Interviewer: Which surface of the target does this antibody Fv cover?

Designer: A mostly helical face of a BolA-like protein from Protostomia. Every structure and outcome here is a computed prediction, not a measurement.

Interviewer: The target sequence is: MQAAIENKLKSLNPAHLDIKDFSDGCGAKFDVFIVSDVFNGKPLLERHRMVNGILSEEIPSIHALTLKTWTTSQWKSSMTSC

The starting Fv, numbered sequentially along each chain, is: VH: QVQLQESGPGLVKPSETLSLTCTVSGFIDPYQLLHWVRQAPGKGLEWLGVIDKSGMTDYNTPFTSRLTISVDTSKNQFSLKLSSVTAADTAVYYCAREDYVGLSHWGQGTLVTVSS VL: EIVLTQSPDFQSVTPKEKVTITCRASQSVFLILHWYQQKPDQSPKLLIKHASTRLSGIPSRFSGSGSGTDFTLTINSLEAEDAATYYCQQDFNDPHTFGQGTKLEIK

Structure prediction before any mutation:
């Protein structure tokens, strides 16, 4: 499942994509961190709708999905902390 | 099987508030969303806004001052209120459910006429 | 914001012919474009999501293609029941917008 999620999210041209699999006996669980310019100017609800739409075939089988959806500007800002 | 049904007054006076309710039968998971779309007679479709199960909303920009979308999860009911209506707000109003991508389920629509 | 322009606005078509409807976006929507069919006095019906993915129960004569700004809905071998108005929709950017519609009639 992680490979399918990764492959589908490449369609958003990510500058960064990190997927952590926390799946256990209770079901599939993933933390997704994706950085892309496609999120520019979008409120959080719209960013999540975009990702959930790309993953529409996987979501019914996922027990827990946590999303962090940043623009490249947000990501660069986080790297210059100090 | 998911079914959506719009209800509310079919006639509203100018300057008053248009108020509609959408009742959804069936399960709604956190990733499914409820949209409102309208269609003026003989015209195309116009998106009004979206709400999730938690009550988070996003509105079409021209409507942000007049439009309120809300949810009562205990009743599986979603509401639309459009204030200060004019004849330009006369339309068939649809509620529609987004199943992750696109508006896959639509209500039958209800005509609201704004007339004095 | 993103204007979707459909072509043609209207077309009268003979059964069993191939029909092509285009949708052009004023800026890129990637693959995030959907097609709807609306018959007279009925609610719209989603046919195709994300440019090319046909929904379950939609006849195989309907197909979609395109990406970025140029999209096409194709009906191979039109049937009488396909007489309707067809809309493209983008929900990539706020506000979500629809094309102006393409009305198909049967000769």
């Amino acid at each position: 499942m992680q490979a399918a999620i990764e492959n589908k999210l490449k369609s958003l041209n990510p500058a960064h994509l990190d997927i952590k699999d926390f799946s256990d006996g209770c079901g599939a669980k993933f933390d997704v961190f994706i950085v892309s310019d496609v999120f520019n100017g979008k409120p959080l609800l719209e960013r999540h709708r975009m990702v959930n739409g790309i993953l529409s075939e996987e979501i019914p089988s996922i027990h827990a999905l946590t999303l962090k959806t940043w623009t490249t500007s947000q990501w660069k800002s986080s790297m210059t902390s100090c | 099987q998911v079914q959506l049904q719009e209800s509310g007054p079919g006639l509203v006076k100018p300057s008053e508030t248009l108020s509609l309710t959408c009742t959804v039968s069936g399960f709604i998971d956190p990733y499914q969303l409820l949209h409102w779309v309208r269609q003026a007679p003989g015209k195309g479709l116009e998106w009004l806004g979206v709400i999730d199960k938690s009550g988070m909303t996003d509105y079409n920009t021209p409507f942000t001052s007049r439009l309120t979308i809300s949810v009562d999860t205990s009743k599986n009911q979603f509401s639309l209120k459009l204030s200060s209506v004019t004849a330009a707000d006369t339309a068939v109003y649809y509620c529609a459910r987004e199943d992750y991508v696109g508006l896959s389920h639509w209500g039958q629509g209800t005509l609201v006429t704004v007339s004095s | 914001e993103i204007v979707l322009t459909q072509s043609p606005d209207f077309q009268s078509v003979t059964p069993k012919e191939k029909v092509t409807i285009t949708c052009r976006a004023s800026q890129s929507v990637f693959l995030i474009l959907h097609w709807y069919q609306q018959k007279p006095d009925q609610s719209p019906k989603l046919l195709i999501k994300h440019a090319s993915t046909r929904l379950s129960g939609i006849p195989s004569r309907f197909s979609g293609s395109g990406s970025g700004t140029d999209f096409t809905l194709t009906i191979n071998s039109l049937e009488a029941e396909d007489a309707a108005t067809y809309y493209c929709q983008q929900d990539f950017n706020d506000p979500h917008t629809f094309g102006q519609g393409t009305k198909l009639e049967i000769k």

Could heavy Asp58→Ile boost binding?

Designer: No, predicted binding stays level. Neither version has a reliable placement on the target, so contacts can't explain it. The start remains our baseline, the best design so far.

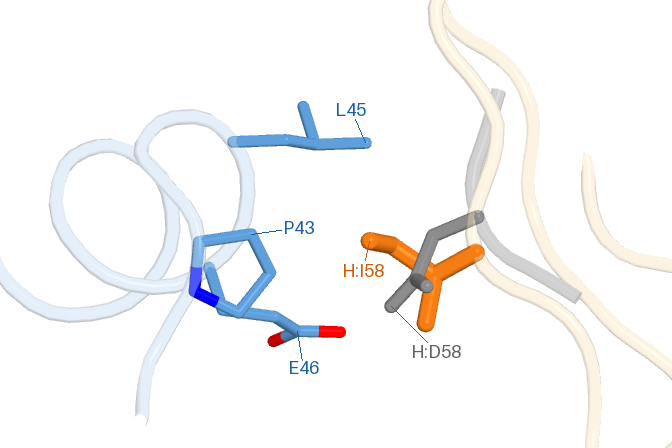
Heavy Asp58→Ile near target Pro43, Leu45 and Glu46, with the old side chain gray, the new one orange and target residues blue. In every panel, a dashed line is a polar contact in that particular model; the description keeps to bonds found in a majority of the models.

Interviewer: How would binding shift with heavy Tyr31→Gln, heavy Tyr100→Leu and light Phe30→Arg?

Designer: It is predicted to weaken. Three loops each lose an aromatic ring, but the placement stays uncertain and no single mutation can be blamed.

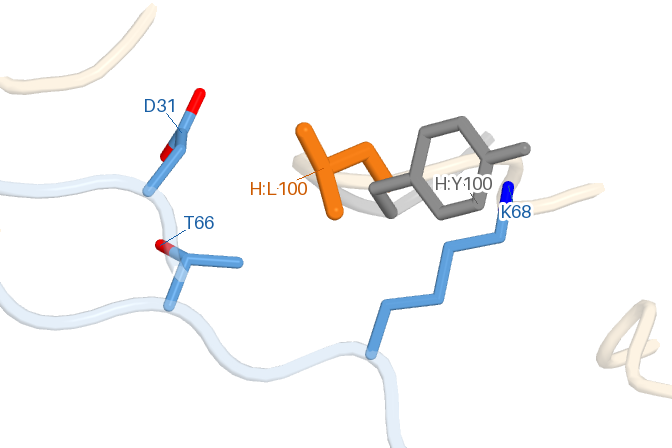
Heavy Tyr100→Leu near target Asp31, Thr66 and Lys68, with the old binder laid onto the new pose.

Interviewer: Will light Leu31→Phe let the binder engage more strongly?

Designer: Yes, more strongly in the prediction, and this becomes the baseline. A credible pose appears, with this CDR-L1 ring against target Ser11 and Ile54. The larger, flatter side chain may bridge those helical residues better than leucine.

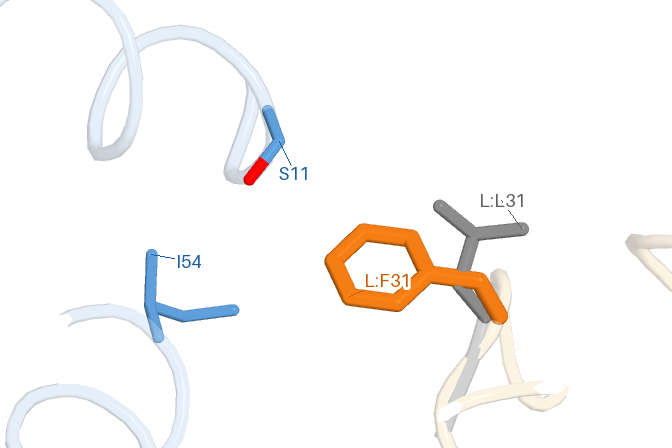
Light Leu31→Phe beside target Ser11 and Ile54.

Interviewer: Does the light Phe30→Leu mutant gain or lose affinity?

Designer: It gains predicted affinity and is carried forward. Phenylalanine rests on target Val38, whereas leucine only grazes Ser11, Leu12, Asn13 and Val38. Heavy Tyr31 also loses its hydrogen bond to the target's Leu65 backbone, and heavy Tyr100 leaves target Pro60. These contacts don't explain the gain.

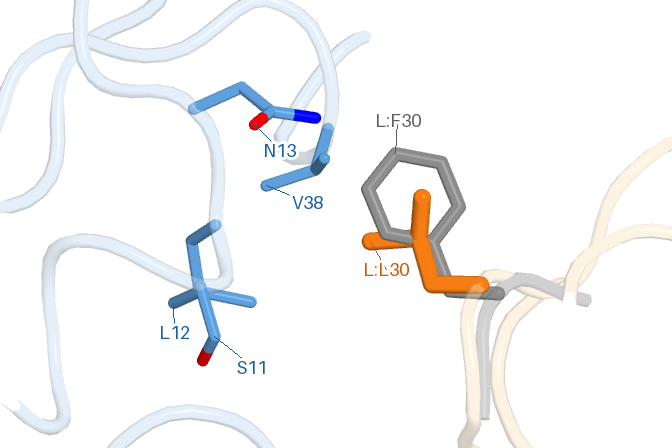
Light Phe30→Leu beside target Ser11, Leu12, Asn13 and Val38.

Interviewer: How does heavy Glu98→Asp stack up against the baseline?

Designer: Far behind, as modelled. This CDR-H3 glutamate lies against target Arg49 and forms a salt bridge with it, while the mutant has no dependable pose. Aspartate keeps the charge but is one carbon shorter, suggesting that reach matters.

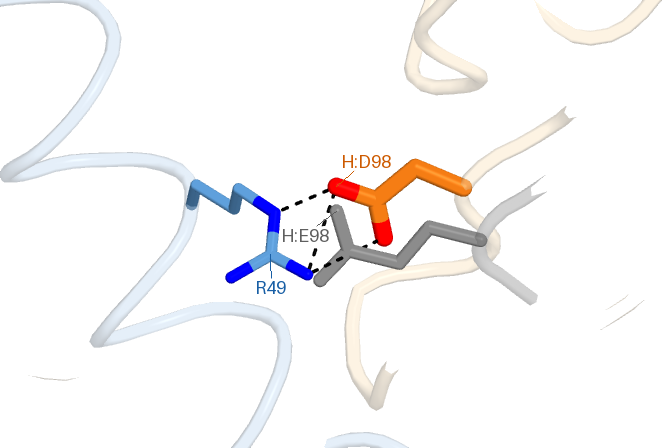
Heavy Glu98→Asp beside target Arg49.

Interviewer: Would light His96→Trp make binding worse or better?

Designer: Far worse, by prediction. This CDR-L3 histidine hydrogen-bonds to target Glu46 and Arg49. With tryptophan the placement becomes uncertain, perhaps because the bulkier ring cannot serve both polar partners.

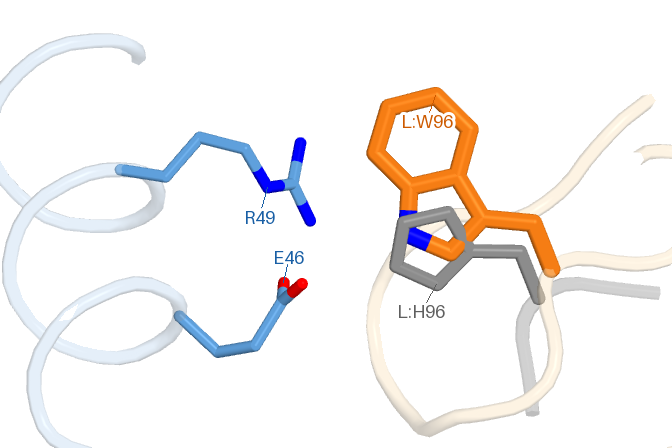
Light His96→Trp beside target Glu46 and Arg49.

Interviewer: Could light Asp91→Glu boost binding?

Designer: No, it is expected to reduce it. Both CDR-L3 acids make a salt bridge and a backbone hydrogen bond with target Arg49, but glutamate loses the packing against it. Heavy Glu98 also loses its salt bridge, and heavy Tyr31 leaves target Asn52. Despite new contacts from heavy Tyr100 and light His96, the longer acid seems to disturb how the chains share that arginine.

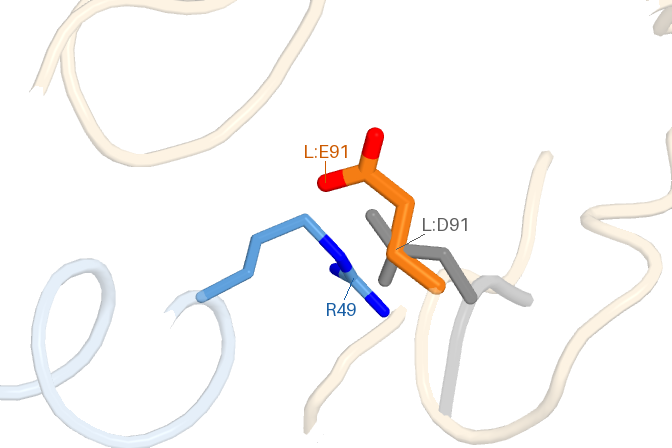
Light Asp91→Glu beside target Arg49.

Interviewer: How would binding shift with light His96→Glu?

Designer: It is predicted to weaken sharply, leaving no trustworthy pose. Glutamate might suit target Arg49, but would probably repel Glu46, whereas histidine hydrogen-bonds to both.

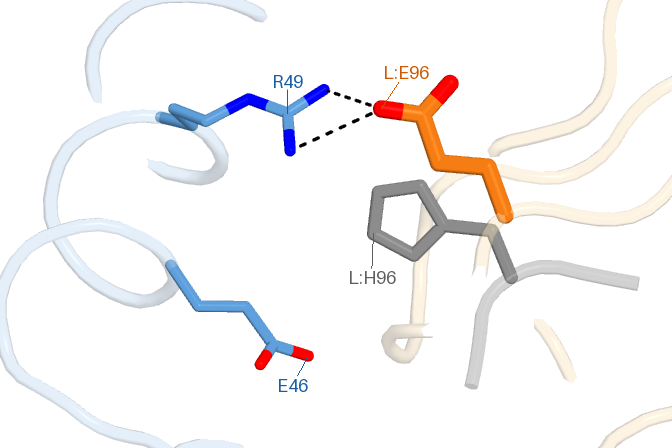
Light His96→Glu beside target Glu46 and Arg49.

Interviewer: Will light Asp91→Trp make the binder hold more strongly?

Designer: No, far less strongly as computed, and the pose is unresolved. Tryptophan cannot replace aspartate's salt bridge to target Arg49. Together with the glutamate mutant, this suggests the position needs a short acid.

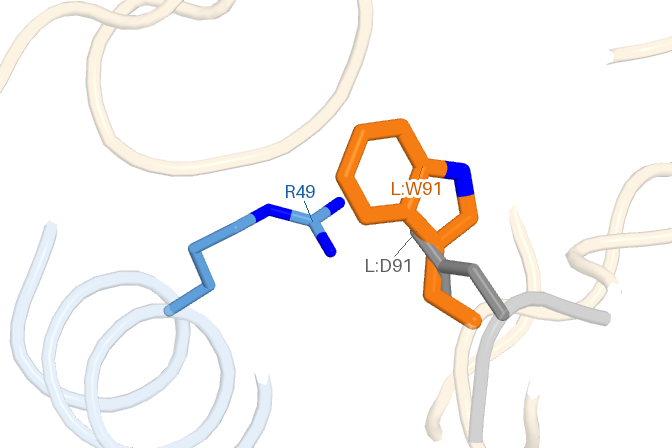
Light Asp91→Trp beside target Arg49.

Interviewer: Does combining heavy Glu98→Asp, heavy Tyr100→Glu and light Phe92→Leu gain or lose affinity?

Designer: It loses a great deal of predicted affinity and cannot be placed reliably. In the baseline, heavy Tyr100 lies on target Ser56 and Ile59, while light Phe92 covers target Val38 and Met50 and makes a backbone hydrogen bond with Lys42. Shortening heavy Glu98 is already very costly alone, so the other two can't be judged.

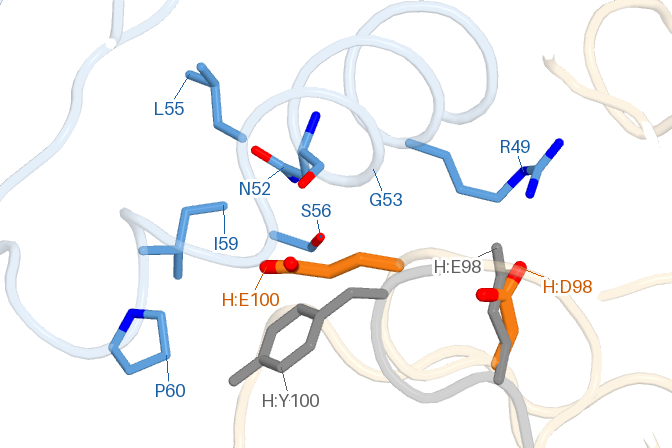
Heavy Tyr100→Glu and Glu98→Asp near target Arg49, Ser56 and Ile59, with the mutant laid onto the earlier pose.

Interviewer: How does heavy Glu98→Asn compare with the baseline?

Designer: Far behind in the prediction, with no settled pose. Asparagine has neither the charge nor the length that glutamate apparently needs to pair with target Arg49.

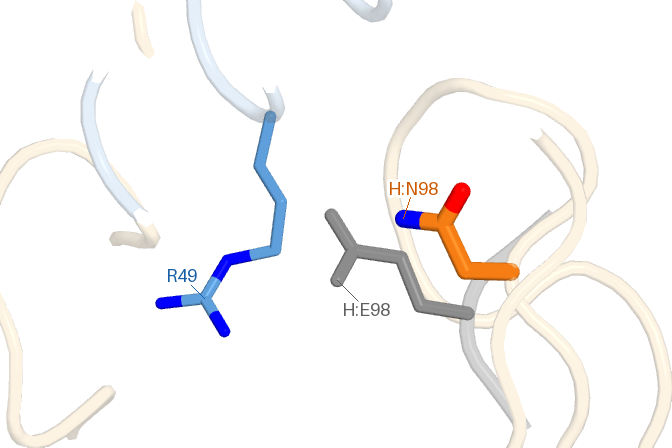
Heavy Glu98→Asn beside target Arg49.

Interviewer: Would light Asp94→Ser make binding worse or better?

Designer: Far better, as modelled, and it becomes the baseline. This CDR-L3 aspartate presses against target Glu46, putting two negative charges together. Small, neutral serine only brushes that glutamate, so the gain probably comes from relieving repulsion.

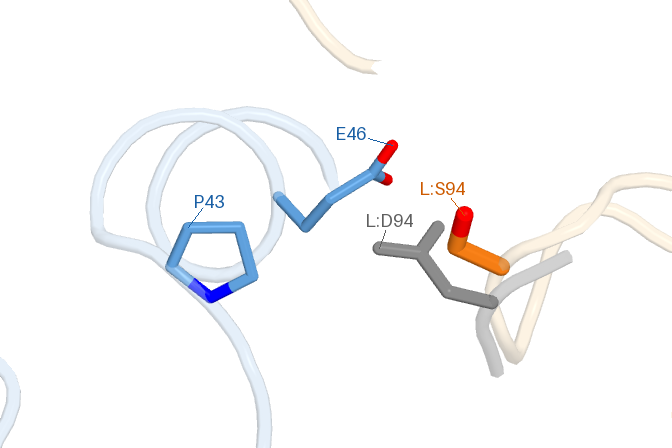
Light Asp94→Ser beside target Pro43 and Glu46.

Interviewer: Could heavy Thr57→Gly improve binding?

Designer: No, computed binding stays level, so threonine stays. Either residue at this CDR-H2 position merely skims target Leu45, suggesting that the side chain contributes little.

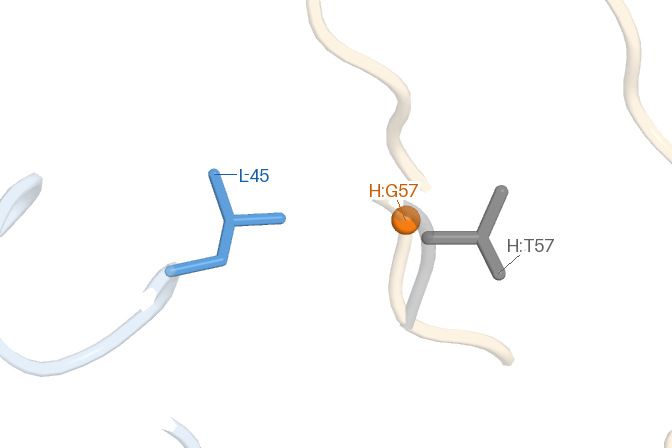
Heavy Thr57→Gly beside target Leu45.

Interviewer: How would binding shift with heavy Met56→Tyr, heavy Val101→Leu and light His96→Trp?

Designer: It is expected to weaken greatly, and the placement becomes doubtful. In the baseline, heavy Met56 grazes target Leu44 and Leu45, and heavy Val101 sits on target Gly53. Replacing light His96, the partner of target Glu46 and Arg49, could account for the drop, since tryptophan there is very damaging alone.

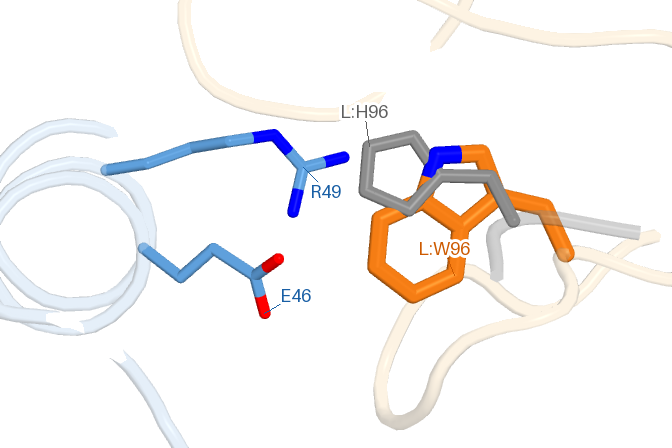
Light His96→Trp near target Glu46 and Arg49.

Interviewer: Will heavy Leu33→Tyr, Tyr100→Gly and Val101→Gly let the binder engage more strongly?

Designer: Yes, more strongly by prediction, and all three are kept. In CDR-H1, tyrosine retains leucine's contact with target Arg49, adds packing on Leu45 and hydrogen-bonds to Asn52. The CDR-H3 glycines give up packing on target Gly53, Ser56, Ile59 and Pro60, while light Lys49, in the framework, gains a hydrogen bond to target Ser56. The tyrosine, the trimmed loop or both could be responsible.

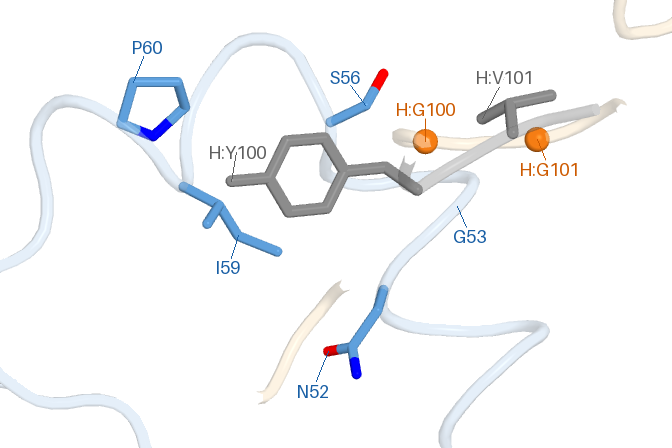
Heavy Tyr100→Gly and Val101→Gly near target Asn52, Gly53, Ser56, Ile59 and Pro60.

Interviewer: Does heavy Val50→Tyr gain or lose affinity?

Designer: Neither: predicted affinity is about unchanged, so valine stays. This CDR-H2 valine hardly reaches target Leu45, Glu46 and Arg49, whereas tyrosine lies against all three and hydrogen-bonds to the last two. Other contacts form too, but heavy Tyr33 leaves target Leu45 and heavy Asp58 leaves target Glu46, so gains and losses may cancel.

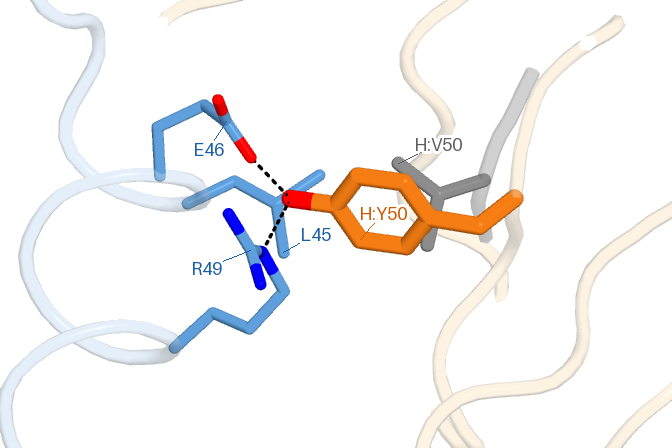
Heavy Val50→Tyr beside target Leu45, Glu46 and Arg49.

Interviewer: How does a mutant with heavy Glu98→Met, light Phe92→Ala and light Asn93→Gly stack up?

Designer: Far behind the baseline, as computed. Methionine still lies against target Arg49 but cannot form the salt bridge. Alanine gains a backbone hydrogen bond with target Lys42 but gives up the ring's packing on Val38 and Met50, and glycine loses asparagine's hydrogen bond to Lys42. Light-chain contacts with target Gly53 and Ser56 also go. The missing charge is a plausible cause, though it isn't isolated here.

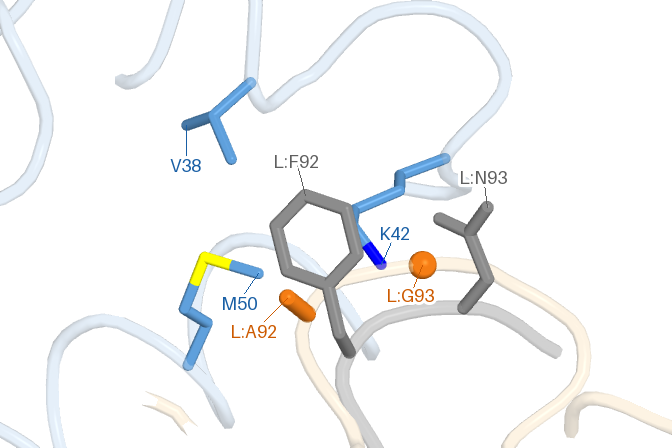
Light Phe92→Ala and Asn93→Gly near target Val38, Lys42 and Met50.

Interviewer: Would light Ile32→Phe make binding worse or better?

Designer: Neither, in the prediction, so isoleucine stays. This CDR-L1 residue already rests on target Met50, and phenylalanine adds Leu12 and Ile54. The contacts don't explain why that wider coverage brings no gain.

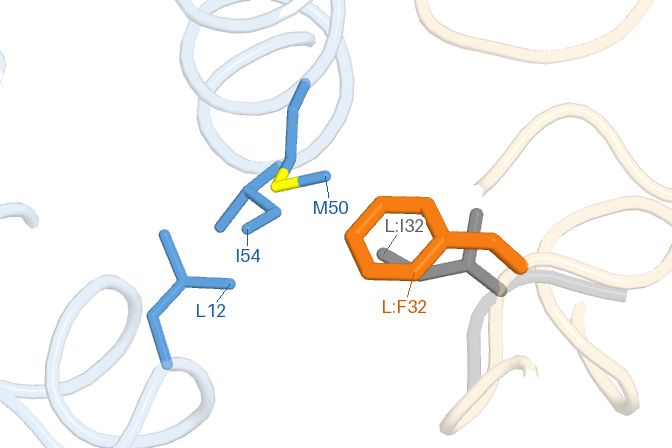
Light Ile32→Phe beside target Leu12, Met50 and Ile54.

Interviewer: Which design ranks best overall?

Designer: The one carrying light Phe30→Leu, Leu31→Phe and Asp94→Ser with heavy Leu33→Tyr, Tyr100→Gly and Val101→Gly. It is predicted to bind far better than the start, with a confidently modelled interface.

Its sequence is: VH: QVQLQESGPGLVKPSETLSLTCTVSGFIDPYQYLHWVRQAPGKGLEWLGVIDKSGMTDYNTPFTSRLTISVDTSKNQFSLKLSSVTAADTAVYYCAREDGGGLSHWGQGTLVTVSS VL: EIVLTQSPDFQSVTPKEKVTITCRASQSVLFILHWYQQKPDQSPKLLIKHASTRLSGIPSRFSGSGSGTDFTLTINSLEAEDAATYYCQQDFNSPHTFGQGTKLEIK

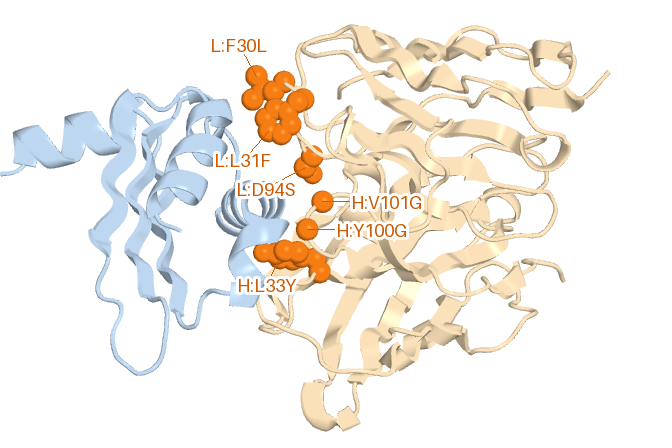
The whole final complex, with the target pale blue, the binder pale orange and side chains that differ from the start as orange spheres.

Interviewer: So what does this target want from a binder?

Designer: The predictions favor a precise polar arrangement around target Arg49: a long acid at heavy 98, a short acid at light 91, and histidine at light 96, which also reaches target Glu46. Beside that glutamate, light 94 does better small and neutral.

Around this core, they favor phenylalanine at light 31 against target Ser11 and Ile54, and leucine over phenylalanine at light 30. Light Ile32 and Phe92 cover target Met50 with hydrophobic side chains. Tyrosine at heavy 33 and glycines at heavy 100 and 101 are supported only as a set.

They argue against resizing or neutralizing the two acids at target Arg49, putting an acid at light 94 or 96, or placing tryptophan at light 91 or 96. Extra contacts alone, as at heavy 50 and light 32, need not improve predicted binding.